Shaping a nanobody to a helix-turn-helix protein

A tryptophan on a helix is the most distinctive residue of this site, with nonpolar and charged side chains around it. It belongs to the target, an HTH cro/C1-type domain-containing protein from Actinomycetes. Every structure and outcome here is computed, and none rests on a binding measurement.

Target sequence: MSPVRRGDSLPIYNRIGVLRAERGMSRAQLAGLIDVNPQTVGALERGDHYPSLDLAFRISWVFELPVEAIFSRTEFGPLSTELYRTGRPPSTTGSGESSHA

Starting nanobody: EVQLVESGGGLVQTGDSLRLSCAASGSTTPFVFEAWFRQAPGKQRELVARVNVFDIIKYADFAKVRFTISRDTAKQTVYLQMSSLRPEDTAVYYCAVLKLMKEYWGQGTQVTVSS

Structure prediction before any mutation:
């Protein structure tokens, strides 16, 4: 697979690995939900492979987040993470993503 | 081809409980979410409850206290336990699932609550 275009565009950042791990989901589990193999999920997480728009929407629906909350042309900051969080931002003692219901 | 079959509807009295079931067939892969909707005569179809692949549940306000969604993954079945039923709960109840951005719907089961 060809890498991103040589030298003329910024990378596409993603939070797939973070979002998946926070929810206790394996690469194989995500791969099954979006109809790709686990190797493809790994490549997407590392930025070795950019998803098609269709695949990006499939990922968006799994996490119930807008595409721009998962993929970005700029690095994700703490504020953008809070703006796109579904339901509850962390706000109190013990408020980690790992304790989601 | 995903097929959904609802069961458990019927005529009940105010205060009764009823358990709806939705059995899925035609697919062995997981669903992104599973949900119950309802539609009363002359009203728009509305969400009752949904559960996603992470077991995160969302209820409509009218359902939060009296209804419980659950599922049995081994049987590919989702349930809606309805308690303290009221005449305003009278509607056709629909099961719905999402797979690969495609929605699949059952044909619905009638629930009628008399006073």

Numbering runs sequentially along each chain, with no antibody scheme. Edits are always in the nanobody, and each design is compared with the template, the best design so far.

Problem: What follows from F to Y at position 54 with I to L at position 56? In CDR2, F54 rests against target R23, M25, V62 and F63, while I56 has no steady contact.

Solution: The pair is expected to hurt, and no reliable pose emerges. The added hydroxyl may suit this largely nonpolar patch poorly, though neither edit is tested alone.

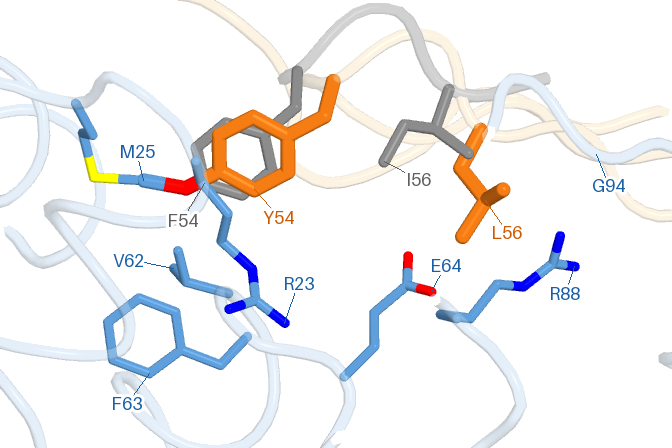
F to Y at 54 and I to L at 56 near target R23, M25, V62 and F63, with old side chains gray, new ones orange and the target blue. Throughout, dashed lines are the polar contacts of just the one model drawn; the text counts only contacts that most of the models share.

Problem: M101 in CDR3 lies against target F57, R58 and W61. What does M to A at position 101 do?

Solution: It is predicted to be damaging, leaving the binding mode uncertain. This template probably depends on methionine's reach to cover the aromatic patch.

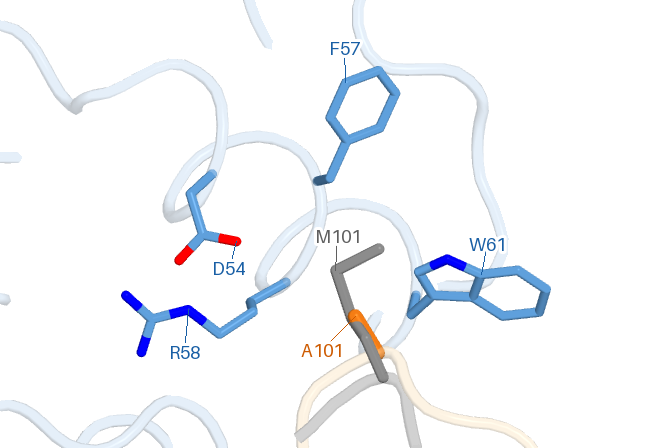
M to A at 101 beside target F57, R58 and W61.

Problem: How do N to H at position 52 and I to V at position 56 fare? N52 grazes target E64, and I56 holds nothing steadily.

Solution: Together they are expected to hurt, with no dependable pose. Such sparse contacts do not explain the loss.

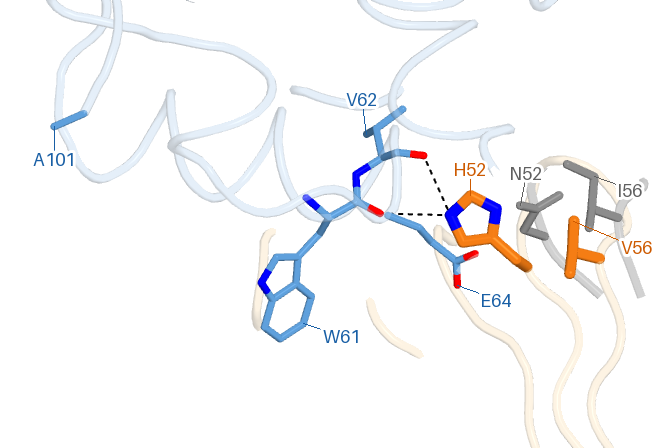
N to H at 52 and I to V at 56 near target V62 and E64.

Problem: What about F to I at position 54 with D to E at position 55? F54 sits in the target patch around M25 and F63, and D55 has no lasting partner.

Solution: The prediction is damaging, without a credible placement. Branched isoleucine may be a poor substitute for a flat ring, although the other edit could contribute.

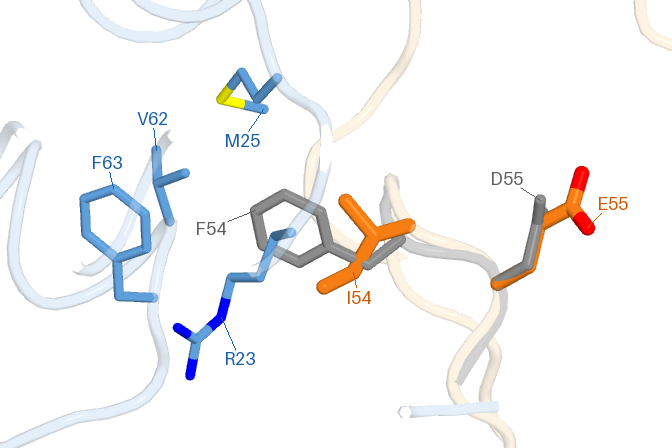
F to I at 54 and D to E at 55, overlaid on the template's pose by target R23, M25, V62 and F63.

Problem: V32 in CDR1 touches target V62, and V53 touches target M25 and L33. What comes of V to L at position 32 and V to M at position 53?

Solution: These edits are expected to hurt, and the complex cannot be modelled confidently. One or both longer side chains may crowd a close fit.

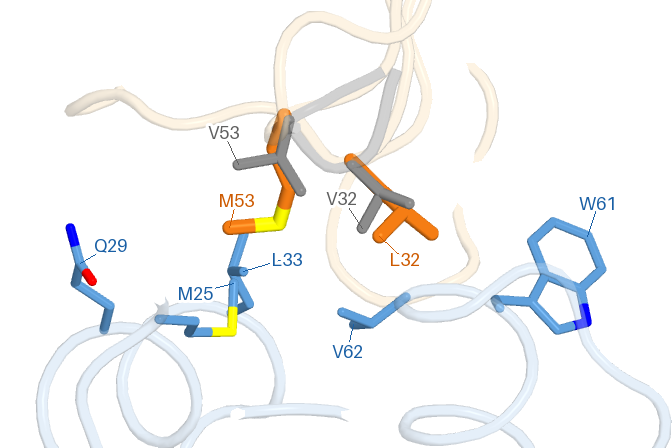
V to L at 32 and V to M at 53, overlaid on the template's pose by target M25, L33 and V62.

Problem: Suppose V to M at position 53 comes with F to D at position 54? Both old residues contact target M25 and its nonpolar neighbours.

Solution: This design is predicted to be damaging and finds no convincing pose. Burying a carboxylate in place of the ring is a plausible cost, not separable from the methionine's effect.

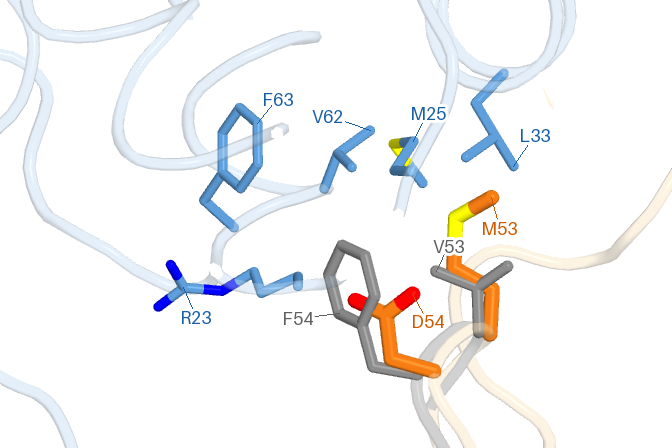
V to M at 53 and F to D at 54, overlaid on the template's pose by target R23, M25, L33 and F63.

Problem: In CDR3, L98 leans on target W61 and L100 on target I34 and D35. What happens with L to W at position 98 and L to F at position 100?

Solution: The pair is predicted to be tolerated, with no real change, so the template stays. W98 still meets target W61, and F100 adds target L33 to the old contacts. Extra surface apparently brings no net gain.

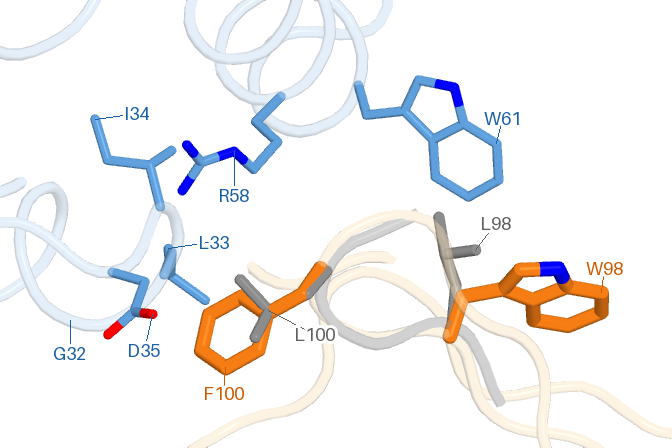
L to W at 98 and L to F at 100 beside target L33, I34, D35 and W61.

Problem: How do I to Y at position 56 and L to Y at position 100 compare? I56 has no regular partner, whereas L100 meets target I34 and D35.

Solution: They are expected to hurt, and the pose becomes uncertain. Since phenylalanine could be accommodated at 100, the hydroxyl or the edit at 56 may be responsible.

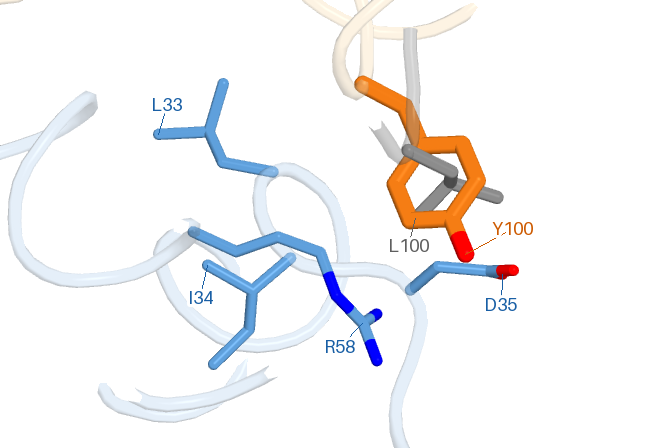
L to Y at 100 beside target L33, I34, D35 and R58.

Problem: What does L to N at position 98 do, where leucine rests on target W61?

Solution: This edit is expected to help, and the design becomes the template. The nanobody shifts, with N98 still against target W61. A small polar side chain may let the loop settle better by the ring.

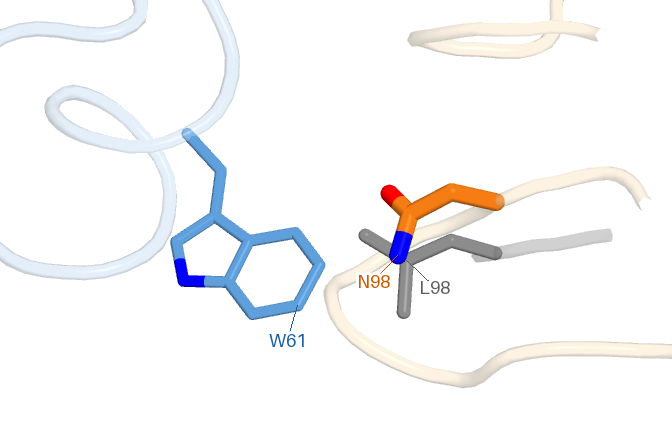
L to N at 98 beside target W61.

Problem: Neither I56 nor K102 steadily touches the target. What follows from I to E at position 56 and K to R at position 102?

Solution: The pair is predicted to be advantageous, and both edits are kept. In a shifted pose, E56 forms a salt bridge with target R23, despite the like charge of target E64 nearby. R102 finds no steady partner, so the bridge is the likelier, unproven, cause.

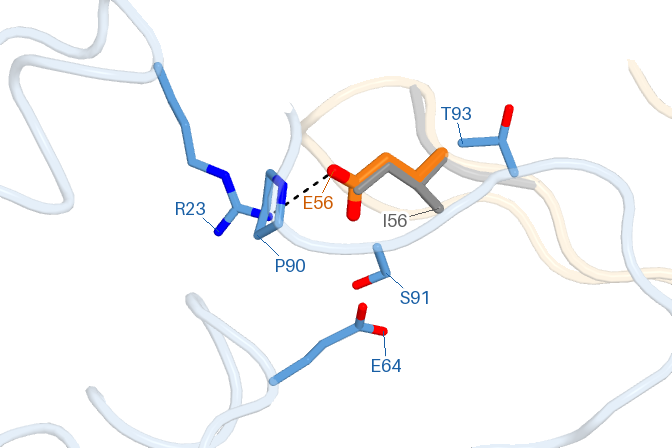
I to E at 56 near target R23 and E64, with the old binder overlaid on the new pose.

Problem: What is the effect of F to M at position 54 alone, where the ring contacts target R23, M25, V62 and F63?

Solution: It is expected to hurt badly, leaving no trustworthy pose. Methionine is also nonpolar, so the ring's shape and rigidity probably matter.

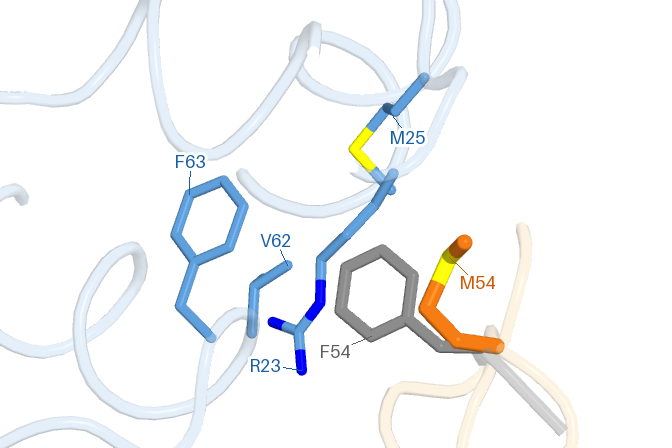
F to M at 54, overlaid on the template's pose by target R23, M25, V62 and F63.

Problem: What about I to L at position 57 and Y to R at position 59, CDR2 residues without stable target contacts?

Solution: They are predicted to be tolerated but neutral, and are not kept. The pose moves, yet neither new residue engages the target, which may explain the indifference.

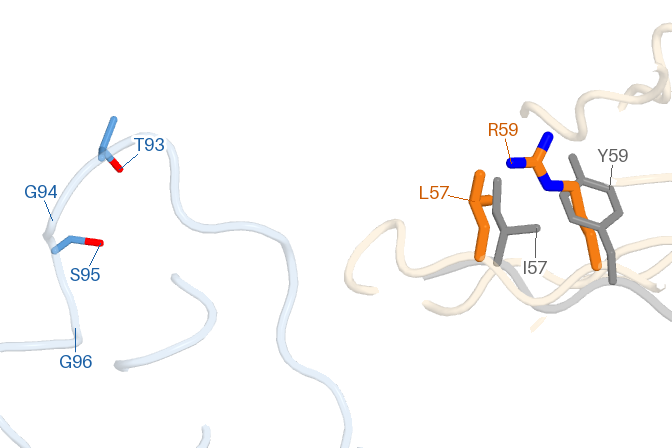
I to L at 57 and Y to R at 59, with target T93, G94, S95 and G96.

Problem: T29 in CDR1 brushes target G32, and M101 covers target F57, R58 and W61. How do T to R at position 29 and M to A at position 101 fare?

Solution: Together they are expected to help, giving a new template. R29 has no steady contact, and the nanobody's A101 retains target R58 and W61. The pose shifts, bringing V32 onto target W61 and L100 onto target R58. Alanine hurt in the starting design, so its effect seems to depend on the accompanying edits, perhaps through closer seating.

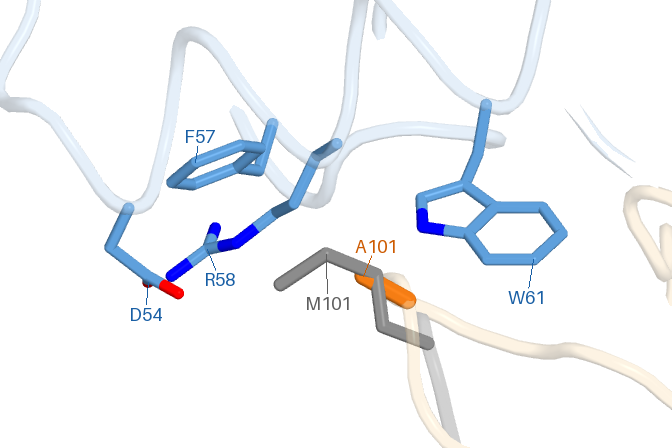
M to A at 101 beside target F57, R58 and W61.

Problem: F33 lies against target W61, and E103 has no steady partner. What comes of F to A at position 33 with E to R at position 103?

Solution: The design is predicted to be highly advantageous and becomes the template. R103 hydrogen bonds to the backbone of target H100 and A101, at the chain's end. A33 has no steady contact and V32 leaves target W61, while the nanobody's A101 gains target F57. Securing the tail and relieving crowding may both contribute.

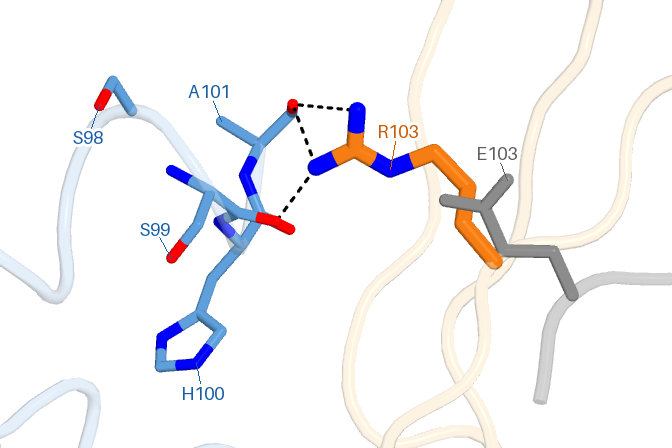
E to R at 103 beside target S98, S99, H100 and A101.

Problem: R50 forms a salt bridge with target E64 and touches target A101, while L100 contacts target I34, D35 and R58. What do R to F at position 50 and L to F at position 100 do?

Solution: They are expected to hurt greatly, and no reliable pose remains. Phenylalanine cannot replace the salt bridge, a likely cost, though position 100 may share the blame.

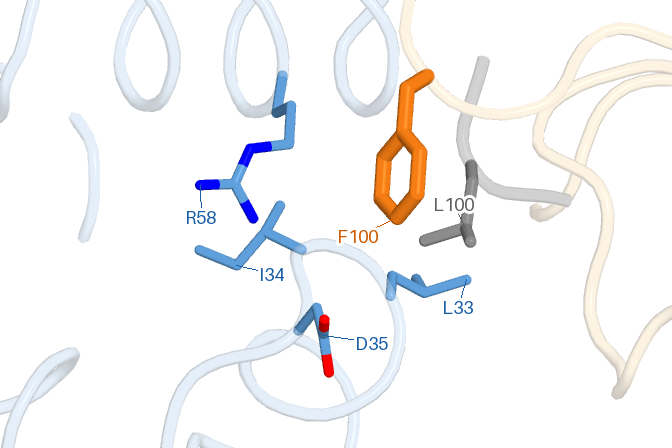
L to F at 100 beside target L33, I34, D35 and R58.

Problem: N98 now touches target W61 and hydrogen bonds to the backbone of target H100, and L100 spans target I34, D35 and R58. What about N to R at position 98 with L to I at position 100?

Solution: The prediction is damaging. R98 keeps target W61 without the hydrogen bond, and I100 loses target I34. V32 regains target W61, but the nanobody's A101 leaves target F57 and R58, suggesting a poorer seating of CDR3.

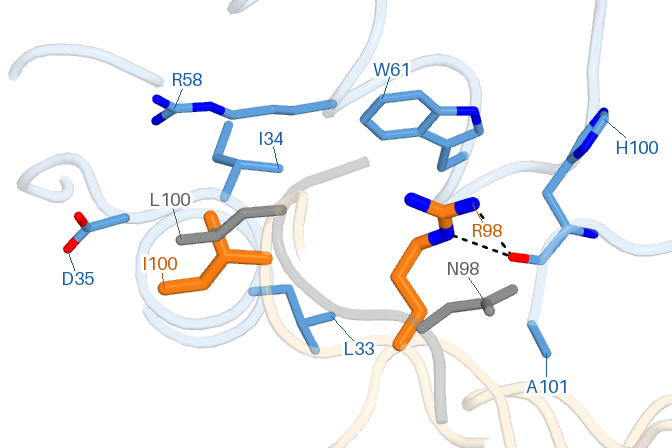
N to R at 98 and L to I at 100 near target I34, D35, R58, W61 and H100.

Problem: F31 only skims target L33, while F54 fills the target patch of R23, M25, V62 and F63. What follows from F to M at position 31 and F to M at position 54?

Solution: The pair is expected to hurt. M31 still skims target L33, but M54 retains only target R23, and E56 loses its salt bridge. The ring probably helps position its neighbours too.

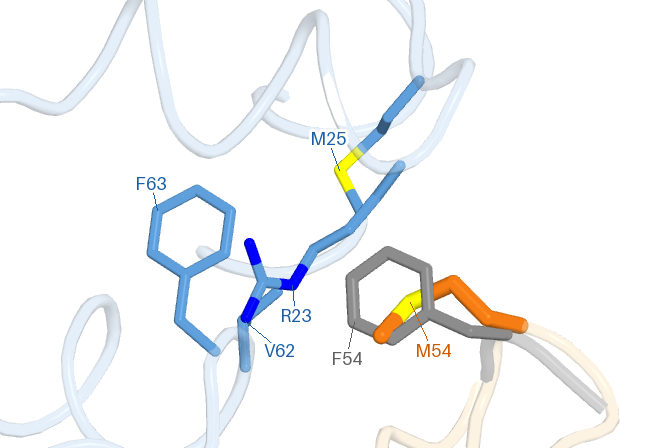
F to M at 54 beside target R23, M25, V62 and F63.

Problem: How do N to Q at position 98 and L to F at position 100 fare? N98 meets target W61 and the target H100 backbone, and L100 meets target I34, D35 and R58.

Solution: They are predicted to be severely damaging. Q98 keeps target W61 but lacks the hydrogen bond, and F100 trades target R58 for L33. V32 picks up target W61, while the nanobody's A101 loses target F57. The longer amide, the larger ring or both may displace the loop.

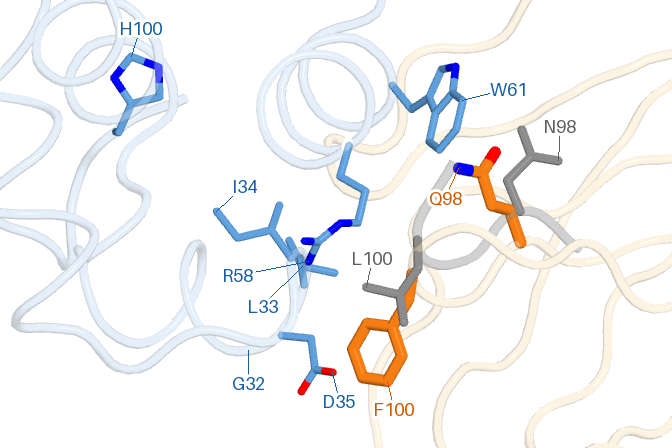
N to Q at 98 and L to F at 100 near target L33, R58, W61 and H100.

Problem: What happens with N to H at position 98 and R to F at position 102? N98 contacts target W61 and the target H100 backbone, and R102 just brushes target W61.

Solution: A large loss is predicted, making this pair very damaging. H98 stays on target W61 without the hydrogen bond, F102 has no steady contact, and the nanobody's A101 loses target F57 and R58. Asparagine's geometry again appears useful, although the edits are not separated.

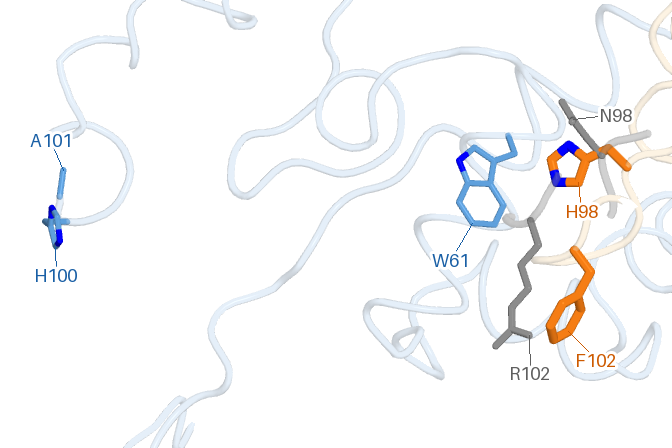
N to H at 98 and R to F at 102 near target W61, H100 and A101.

The best design overall carries R29, A33, E56, N98, A101, R102 and R103. It is predicted to be far better than the start, with a confidently modelled interface.

Final nanobody: EVQLVESGGGLVQTGDSLRLSCAASGSTRPFVAEAWFRQAPGKQRELVARVNVFDEIKYADFAKVRFTISRDTAKQTVYLQMSSLRPEDTAVYYCAVNKLARRYWGQGTQVTVSS

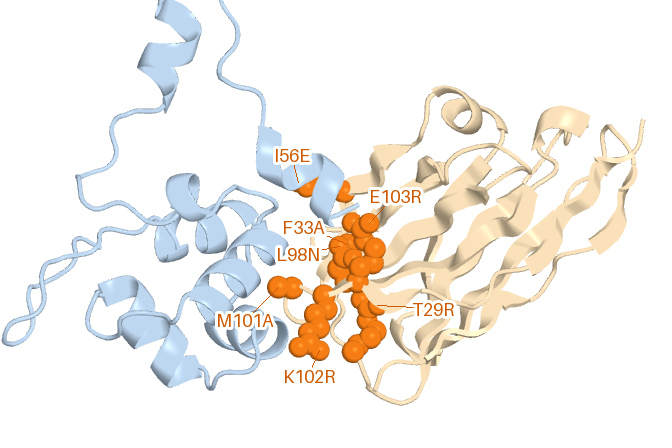
The final complex, with the target pale blue, the nanobody pale orange and side chains that differ from the start as orange spheres.

The predictions favor phenylalanine at 54 against target R23, M25, V62 and F63, with compact P30, V32 and V53 covering target L33 and V62. Around that nonpolar core, they favor complementary polar groups: R50 and N52 for target E64, and E56 for target R23.

In CDR3, they favor asparagine at 98 beside target W61, leucine at 100 across target I34, D35 and R58, and, given the other retained edits, alanine at 101 against target F57, R58 and W61. N98 and R103 supply hydrogen bonds to the backbone of the target's tail, with R103 arriving alongside a small residue at 33.

The predictions argue most clearly against replacing F54. Paired edits also caution against removing the charge at 50, enlarging 32 or 53, and adding bulk at 98 and 100 once the tail is engaged.